# Side-chain edits in a minibinder against an eL8/eL30/eS12/Gadd45 domain protein

The target is the ribosomal protein eL8/eL30/eS12/Gadd45 domain-containing protein.

Target sequence: MSNDKGLQDAHIKIGTKQTMKAVESGLAAEVYVAEDCDQRLISKVVSECDKNGVHINYVPTMIELGEACGIEVGAAMVAVLKS

Starting binder sequence: SRAERQREAMVEFIRDEYGVRDPAVEREIAELVDDLIELHRRNPEDAAKLFNLFFMGPPGAREEMERFGLSKEIQREFERIYNRIEAIARAAQQ

The two are predicted to dock like this:
């Protein structure tokens, strides 16, 4: 699995609102969450993924997740969309 | 490039959230997104926080901003730009 550095080529949505929407609507194959982001946001996305049967991958830091997405800043969470 | 991917993700969010379809409006939003990216670069220690706030949408960002530990100056700069993006995008909504 290339979950840390392989997200650049995947069909992804970056950010809390788009991730939650993708999970709620059944469009998310899986979610990546940075463990050092706001804990309330982590709890919210975890609850929604549990409800919808969506797999969650944890990344230690927002910086690492941002690097995996190929952007210049850290990212709190990302949804990988179903093909 | 990394910078281009970041810019595209931010513009895509606003386009999708508000249903923006007019290329001229999207270009105006993109210029303001560039201003936000510059704010991130000037404040590297807060860049991830500002980026995360952006993706909450303007109502969500206003509700959460105080919890992110940003200085008043940075909050004011972020709000000025983001409120302008919201105003343009809402005016273009159908």
């Amino acid at each position: 699995m290339s979950n840390d550095k392989g997200l650049q080529d995947a069909h992804i949505k970056i950010g809390t609102k788009q991730t939650m929407k993708a999970v709620e609507s059944g469009l998310a194959a899986e979610v990546y969450v940075a463990e050092d982001c706001d804990q309330r946001l982590i709890s919210k996305v975890v609850s929604e993924c549990d409800k919808n049967g969506v797999h969650i991958n944890y990344v230690p830091t927002m910086i690492e997740l941002g690097e995996a997405c190929g952007i210049e800043v850290g990212a709190a969470m990302v949804a990988v969309l179903k093909s | 490039s990394r910078a281009e991917r970041q810019r595209e993700a931010m513009v895509e969010f606003i386009r999708d959230e508000y249903g923006v379809r007019d290329p001229a409006v999207e270009r105006e939003i993109a210029e303001l997104v560039d201003d936000l990216i510059e704010l991130h670069r000037r404040n590297p220690e807060d860049a991830a926080k500002l980026f995360n706030l952006f993706f909450m949408g303007p109502p969500g960002a206003r509700e959460e901003m105080e919890r992110f530990g940003l200085s008043k100056e940075i909050q004011r700069e972020f709000e000025r730009i983001y409120n302008r993006i919201e105003a343009i995008a809402r005016a273009a909504q159908q």

All structures and outcomes described here are computed predictions, not experimental measurements.

## A48G

In the starting design, which serves as the reference until a variant outranks it, A48 on binder helix 3 rests against target M62 and G74. The A48G variant's predicted affinity is far lower than that of the reference.

The variant cannot be placed reliably on the target, so its contacts are unknown. Glycine probably costs both a small nonpolar contact and some helix stability. A48 stays.

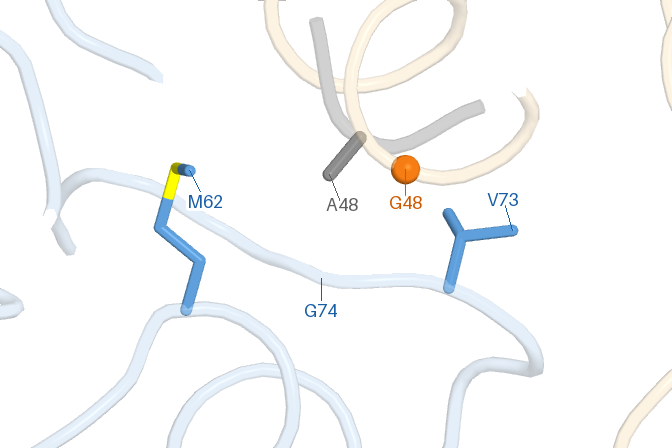
A48G beside target M62, V73 and G74, with the old side chain in gray, the new one in orange and target residues in blue. Throughout, dashed lines are the polar contacts of just the one model drawn; the text follows the consensus of the predictions, so the two can differ.

## R5V

R5 on binder helix 1 hydrogen-bonds to the backbone of target Q8 and lies against Q8, G70 and I71. For the R5V variant, modelled affinity stays about level with the reference.

Valine gives up target Q8 but still touches G70 and I71, which suggests that a short nonpolar group supplies most of what matters here. The edit is not carried forward.

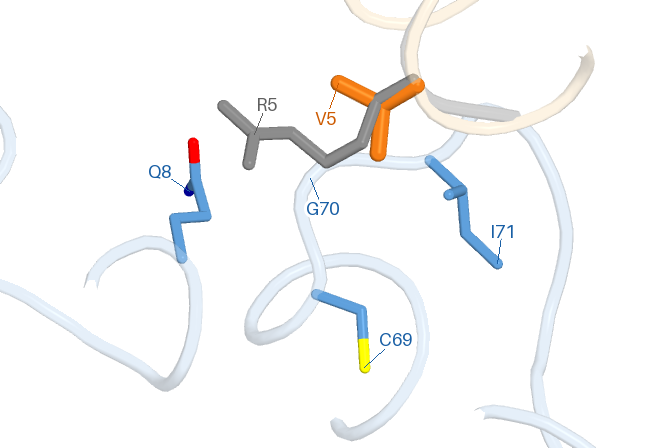
R5V with target Q8, C69, G70 and I71.

## V11L and P59E

Neither V11 on binder helix 1 nor P59 on helix 4 makes lasting contact with the target. Together, V11L and P59E register as a possible gain in predicted affinity.

The new residues also stay clear of the target, but binder D16 gains a hydrogen bond to target Q18, and binder R67 a salt bridge to target D38. Leucine and glutamate suit helices better than valine and proline, so a steadier fold is plausible, though neither edit can be credited alone. This variant becomes the reference.

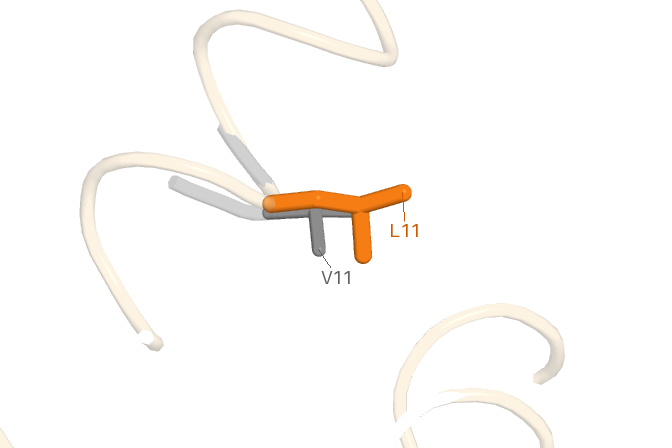
V11L, with no target residue near enough to be drawn.

## A9F

A9 on binder helix 1 only grazes target I14. With A9F, the binder is predicted to rank above the reference.

The ring reaches target I12 and I14 on a strand and I71 on a loop, probably covering a hydrophobic patch that alanine leaves open. Elsewhere, binder R5 gains a hydrogen bond to the backbone of target C69, while binder R41 loses its salt bridge to target E72. A9F is carried forward.

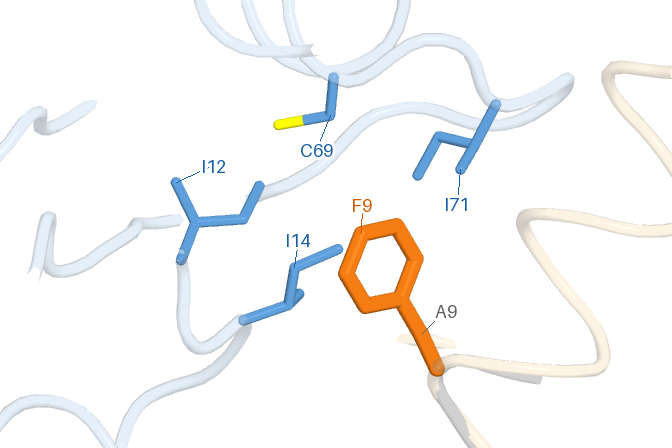
A9F among target I12, I14, C69 and I71.

## Q6Y

Q6 on binder helix 1 touches target I71 and V73 and hydrogen-bonds to the backbone of E72. The computed verdict on Q6Y is a loss against the reference.

Tyrosine lies along target I71, E72 and V73 without making that bond. The loop's exposed backbone seems better served by a well-placed amide than by a larger surface. Q6 stays.

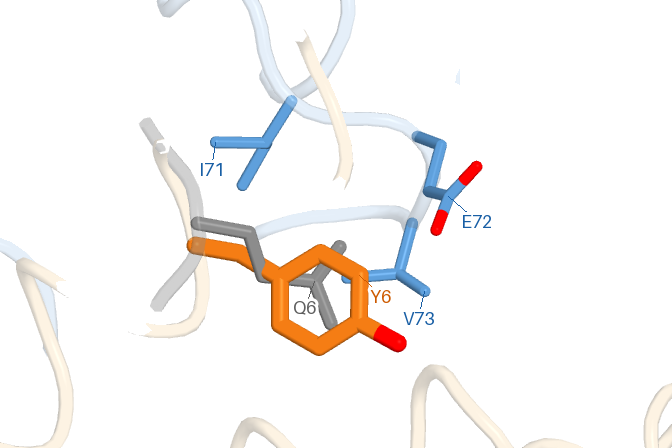
Q6Y beside target I71, E72 and V73.

## M56Y

M56 on binder helix 3 leans on L41 in a target helix. The M56Y variant's affinity is predicted to be far lower than the reference's.

Tyrosine still meets target L41, so the contacts do not explain the loss. A rigid ring may fit poorly where flexible methionine can adapt. The edit is dropped.

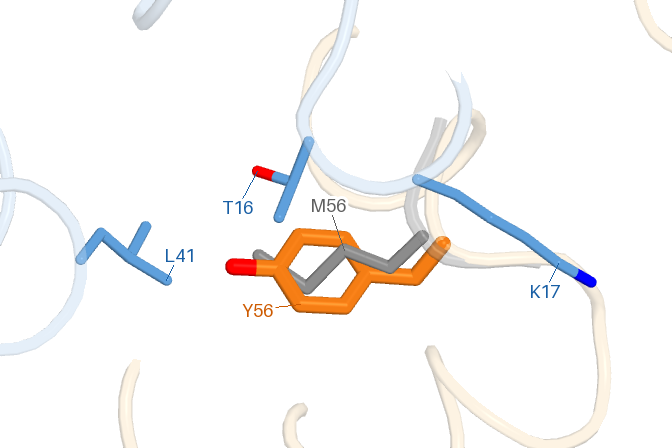
M56Y with target T16, K17 and L41.

## F55E

F55 on binder helix 3 covers target I14 and G15. For the F55E variant, expected affinity falls steeply relative to the reference.

Glutamate hydrogen-bonds to the backbone of target G15 and T16 but leaves I14, and binder N52 loses its bonds to the backbone of target G74 and A76. New contacts elsewhere with target E72 and V73 do not compensate. Placing a charge at a hydrophobic site is the likely cost. F55 stays.

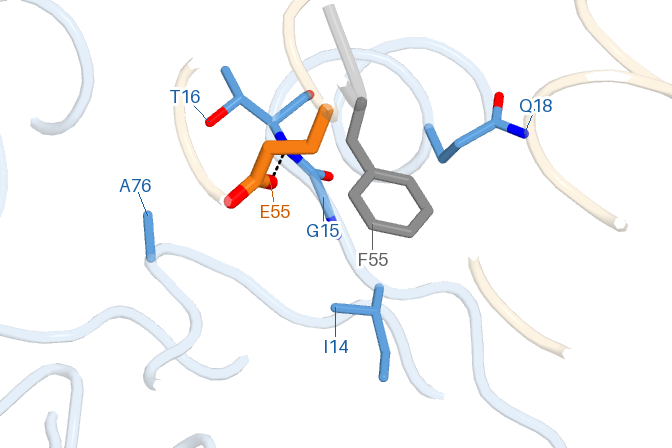
F55E with target I14, G15, T16, Q18 and A76.

## E12L

E12 on binder helix 1 forms a salt bridge with target K13. E12L registers as possibly having no effect on predicted affinity.

Leucine has no persistent target contact, while binder E64 gains a salt bridge to target R40. Either the original pair contributes little or the new one offsets its loss. The reference is unchanged.

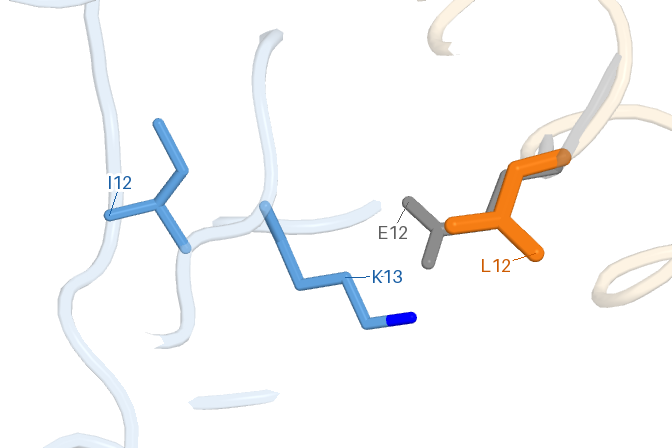
E12L near target I12 and K13.

## R2Q and F55S

R2 on binder helix 1 lies along target G70, I71 and E72 and hydrogen-bonds to the I71 backbone, while binder F55 covers target I14 and G15. With R2Q and F55S, the binder is expected to rank below the reference.

Glutamine keeps the loop contacts without the hydrogen bond. Serine bonds to the backbone of target T16 and K17 but leaves I14, and binder N52 again loses its hydrogen bonds. Lost hydrophobic cover probably contributes, although the edits cannot be separated. Neither is kept.

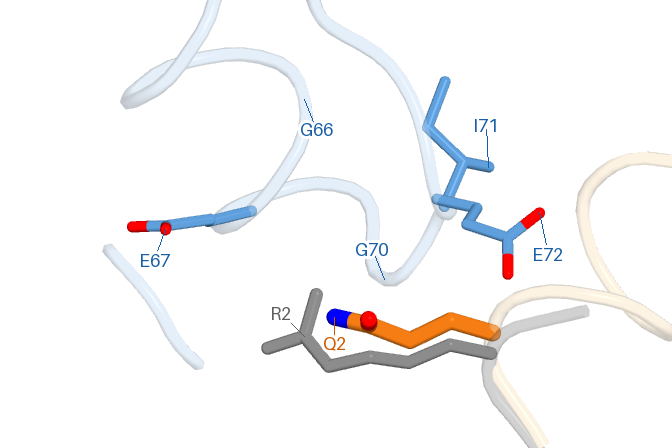
R2Q with target G66, E67, G70, I71 and E72.

## H40M

H40 on binder helix 2 has no sustained contact with the target. For H40M, the predicted verdict is a gain over the reference.

Methionine only brushes target V73. Binder Q6 adds a hydrogen bond to the target V73 backbone and binder A3 meets target E72, while binder N52 stops packing against target A76. The direct contact explains little, so methionine may instead help the binder settle around this loop. H40M joins the reference.

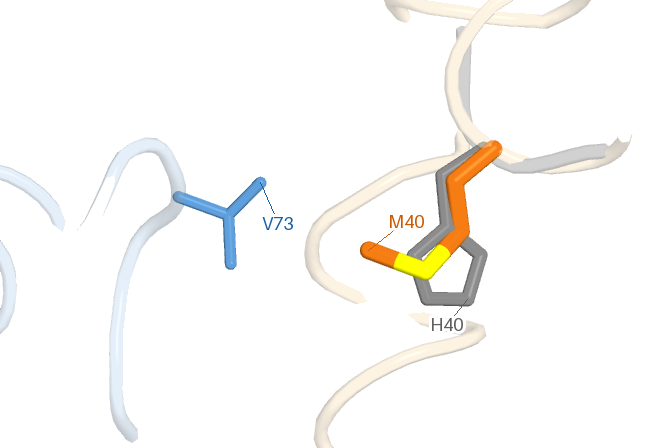
H40M near target V73.

## M56I

Binder M56 still rests on target L41 in the reference. The M56I variant's modelled affinity is lower by comparison.

Isoleucine makes only glancing contact with target T16, K17 and L41. Hydrophobicity alone appears insufficient, and the position probably needs methionine's unbranched reach. M56 stays.

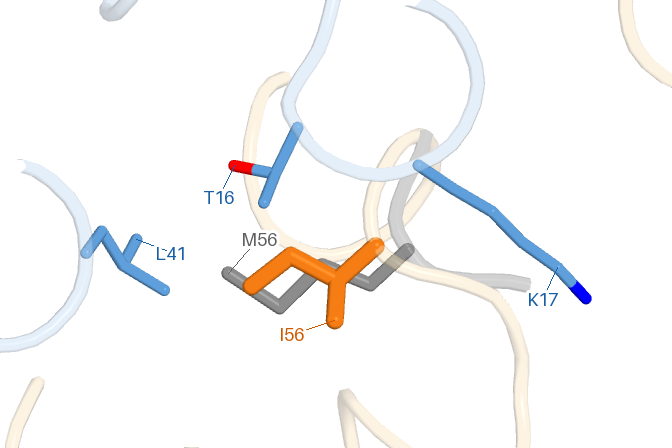
M56I with target T16, K17 and L41.

## R5L and F13H

Binder R5 touches target Q8 and G70 and bonds to the backbone of Q8 and C69. Further along helix 1, binder F13 lies against target K17 and Q18. For the variant with R5L and F13H, predicted affinity falls far below the reference.

No reliable bound arrangement emerges. The earlier tolerance of R5V casts suspicion on F13H, whose smaller, more polar ring may cover the target helix poorly, but no variant isolates it. Both edits are dropped.

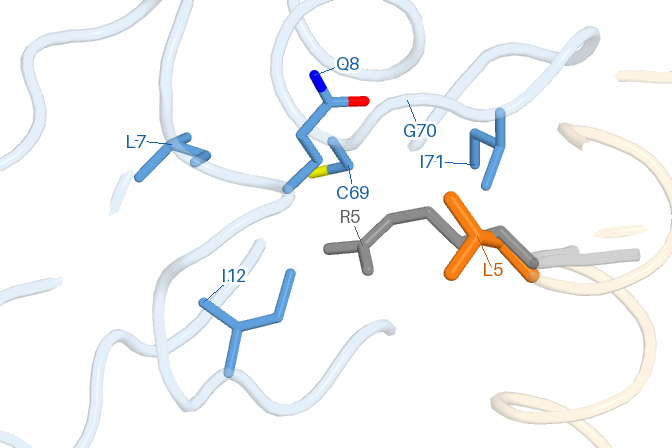
R5L with target L7, Q8, I12, C69, G70 and I71.

## F51W and F55D

On binder helix 3, F51 sits against target I14, I71 and V73, and F55 against target I14 and G15. F51W with F55D registers as a possible large loss of computed affinity.

Tryptophan keeps the same partners. Aspartate bonds to the backbone of target T16 and K17 but abandons I14, and binder N52 loses its hydrogen bonds. The resemblance to F55E suggests that the charge is costly, though tryptophan's bulk may also matter. Neither edit is kept.

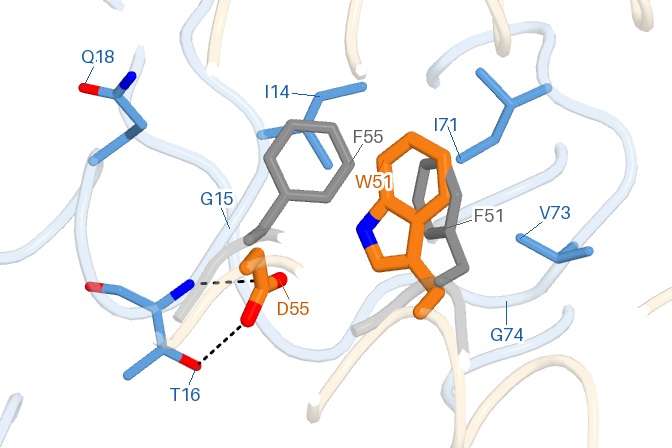
F55D and F51W with target I14, G15, T16, Q18, I71, V73 and G74.

## A3K

A3, near the start of binder helix 1, touches target E72. With A3K, the binder is predicted to rank alongside the reference.

Lysine touches target E72 without forming a salt bridge, and binder R5 loses its hydrogen bond to target Q8. A nearby opposite charge seemingly adds little unless the groups pair. A3 stays.

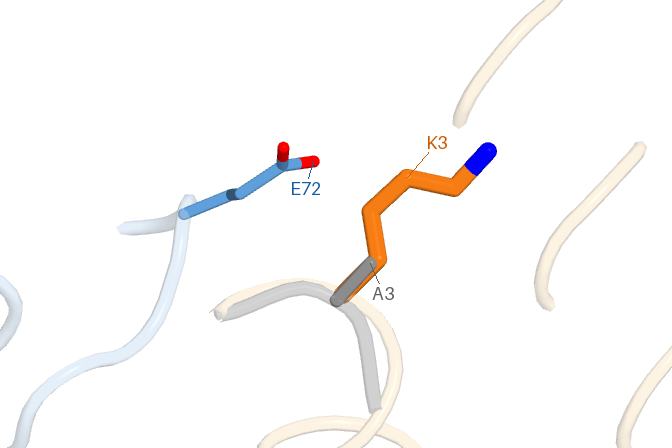
A3K beside target E72.

## F55M

F55M replaces the binder ring that covers target I14 and G15 with a flexible nonpolar chain. The computed verdict is neutral relative to the reference.

Methionine keeps target I14 but not G15, and binder R5 loses its bond to target Q8. Nonpolar contact with I14 therefore appears to matter more than aromaticity. The reference retains F55.

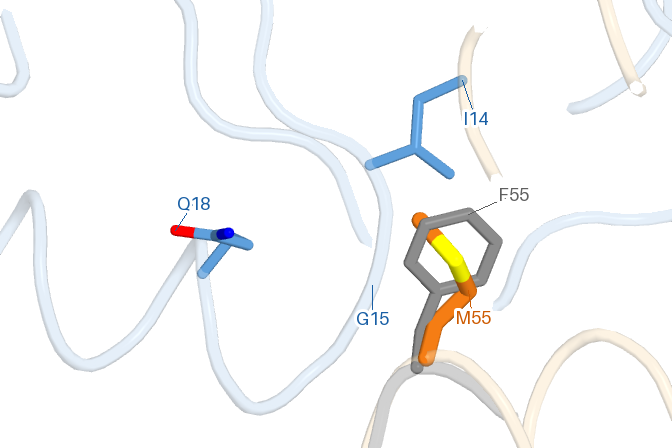
F55M with target I14, G15 and Q18.

## F55Y

F55Y adds a hydroxyl to the same binder ring over target I14 and G15. This variant's predicted affinity is lower than that of the reference.

Tyrosine keeps both partners, and binder R41 regains its salt bridge to target E72, so the contacts do not account for the decline. The hydroxyl may be partly shielded from water without finding a partner. The edit is dropped.

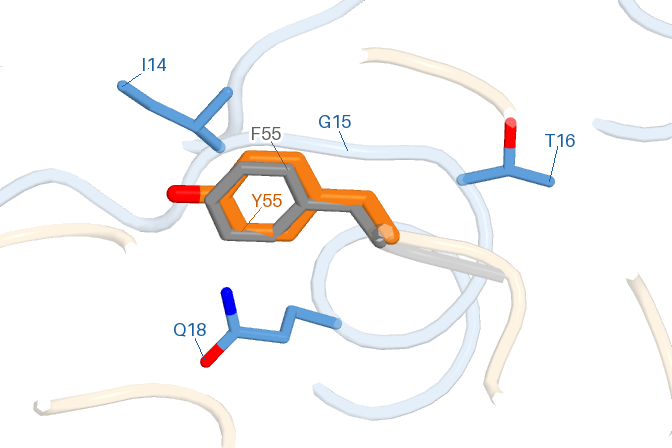
F55Y with target I14, G15, T16 and Q18.

## A48I

In the current reference, binder A48 lightly touches target M62, V73 and G74. For the A48I variant, expected affinity stays about level.

Isoleucine sits more firmly on target M62 and G74, while binder R5 loses contact with target Q8. Taken with A48G, this suggests that the position needs a side chain and tolerates extra bulk without profiting from it. A48 stays.

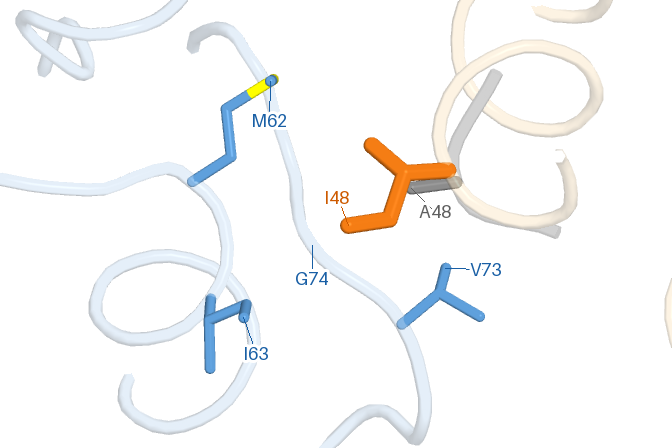
A48I with target M62, I63, V73 and G74.

## Q6N

Binder Q6 now touches target I71 and hydrogen-bonds to the backbone of E72 and V73. Q6N registers as a possible loss of predicted affinity.

Asparagine keeps target I71 but makes neither bond, and binder A3 leaves target E72. Added packing by binder R5 and N52 does not make up the difference. Shorter by a methylene, the amide probably cannot reach the loop backbone. Q6 is retained.

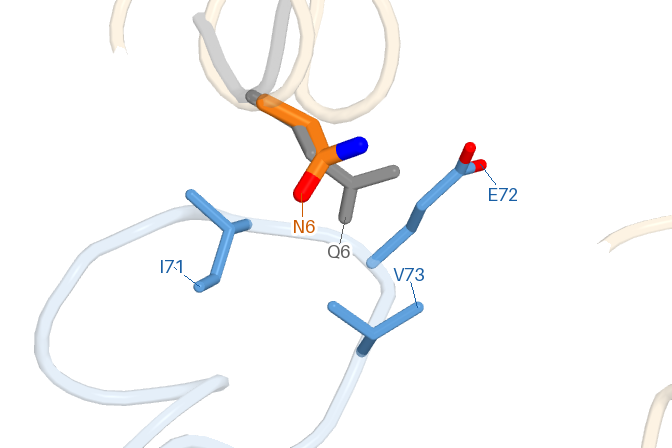
Q6N beside target I71, E72 and V73.

## D16F

D16 on binder helix 1 forms a salt bridge with target K13. With D16F, the binder is expected to rank roughly even with the reference.

Phenylalanine lies against target Q18 and K21 instead, and binder E17 loses its salt bridge to target K21. The new packing may simply balance the lost charge pairs. The edit is not carried forward.

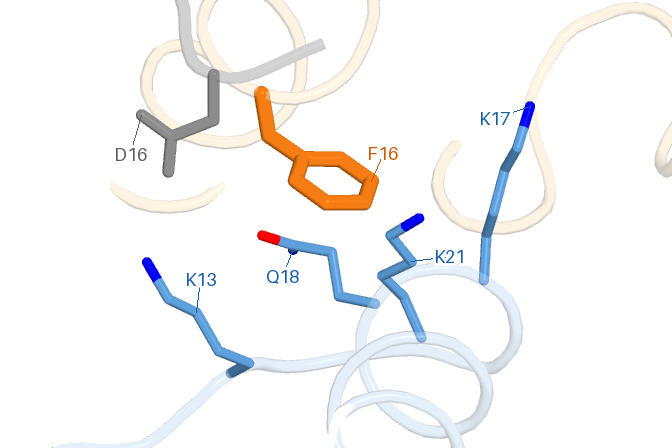
D16F with target K13, K17, Q18 and K21.

## The design with A9F, V11L, H40M and P59E

The best-ranked design carries A9F, V11L, H40M and P59E. It is predicted to bind far better than the starting design, and its interface is modelled with confidence.

Final binder sequence: SRAERQREFMLEFIRDEYGVRDPAVEREIAELVDDLIELMRRNPEDAAKLFNLFFMGPEGAREEMERFGLSKEIQREFERIYNRIEAIARAAQQ

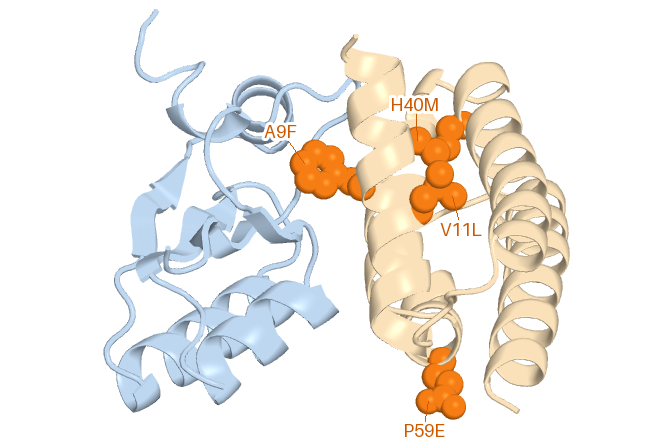
The whole final complex, with the target in pale blue, the binder in pale orange and the side chains that differ from the start as orange spheres.

## What the predictions favor

The predictions favor hydrophobic cover over target I12, I14, I71 and V73, supplied by binder F9, F51 and F55. Phenylalanine outranks alanine at position 9, while position 55 accepts phenylalanine or methionine. F51 is never edited alone, so its role is inferred from contacts. Around this core, methionine is preferred at binder position 56, against target L41, and at position 40, near target V73. Binder position 48 takes alanine or isoleucine, and F13 is probably worth keeping against target K17 and Q18.

The best-supported polar interaction joins binder Q6 to the backbone of target E72 and V73. Binder N52 bonds to the same loop, though its contribution is untested on its own. Binder positions 3, 5, 12 and 16 each tolerate a change of charge, and away from the interface the helix-friendly L11 and E59 are favored as a pair.

On the binder, the predictions argue against glycine at 48, tyrosine or asparagine at 6, tyrosine or isoleucine at 56, and acidic or hydroxyl-bearing side chains at 55, even when these make new hydrogen bonds.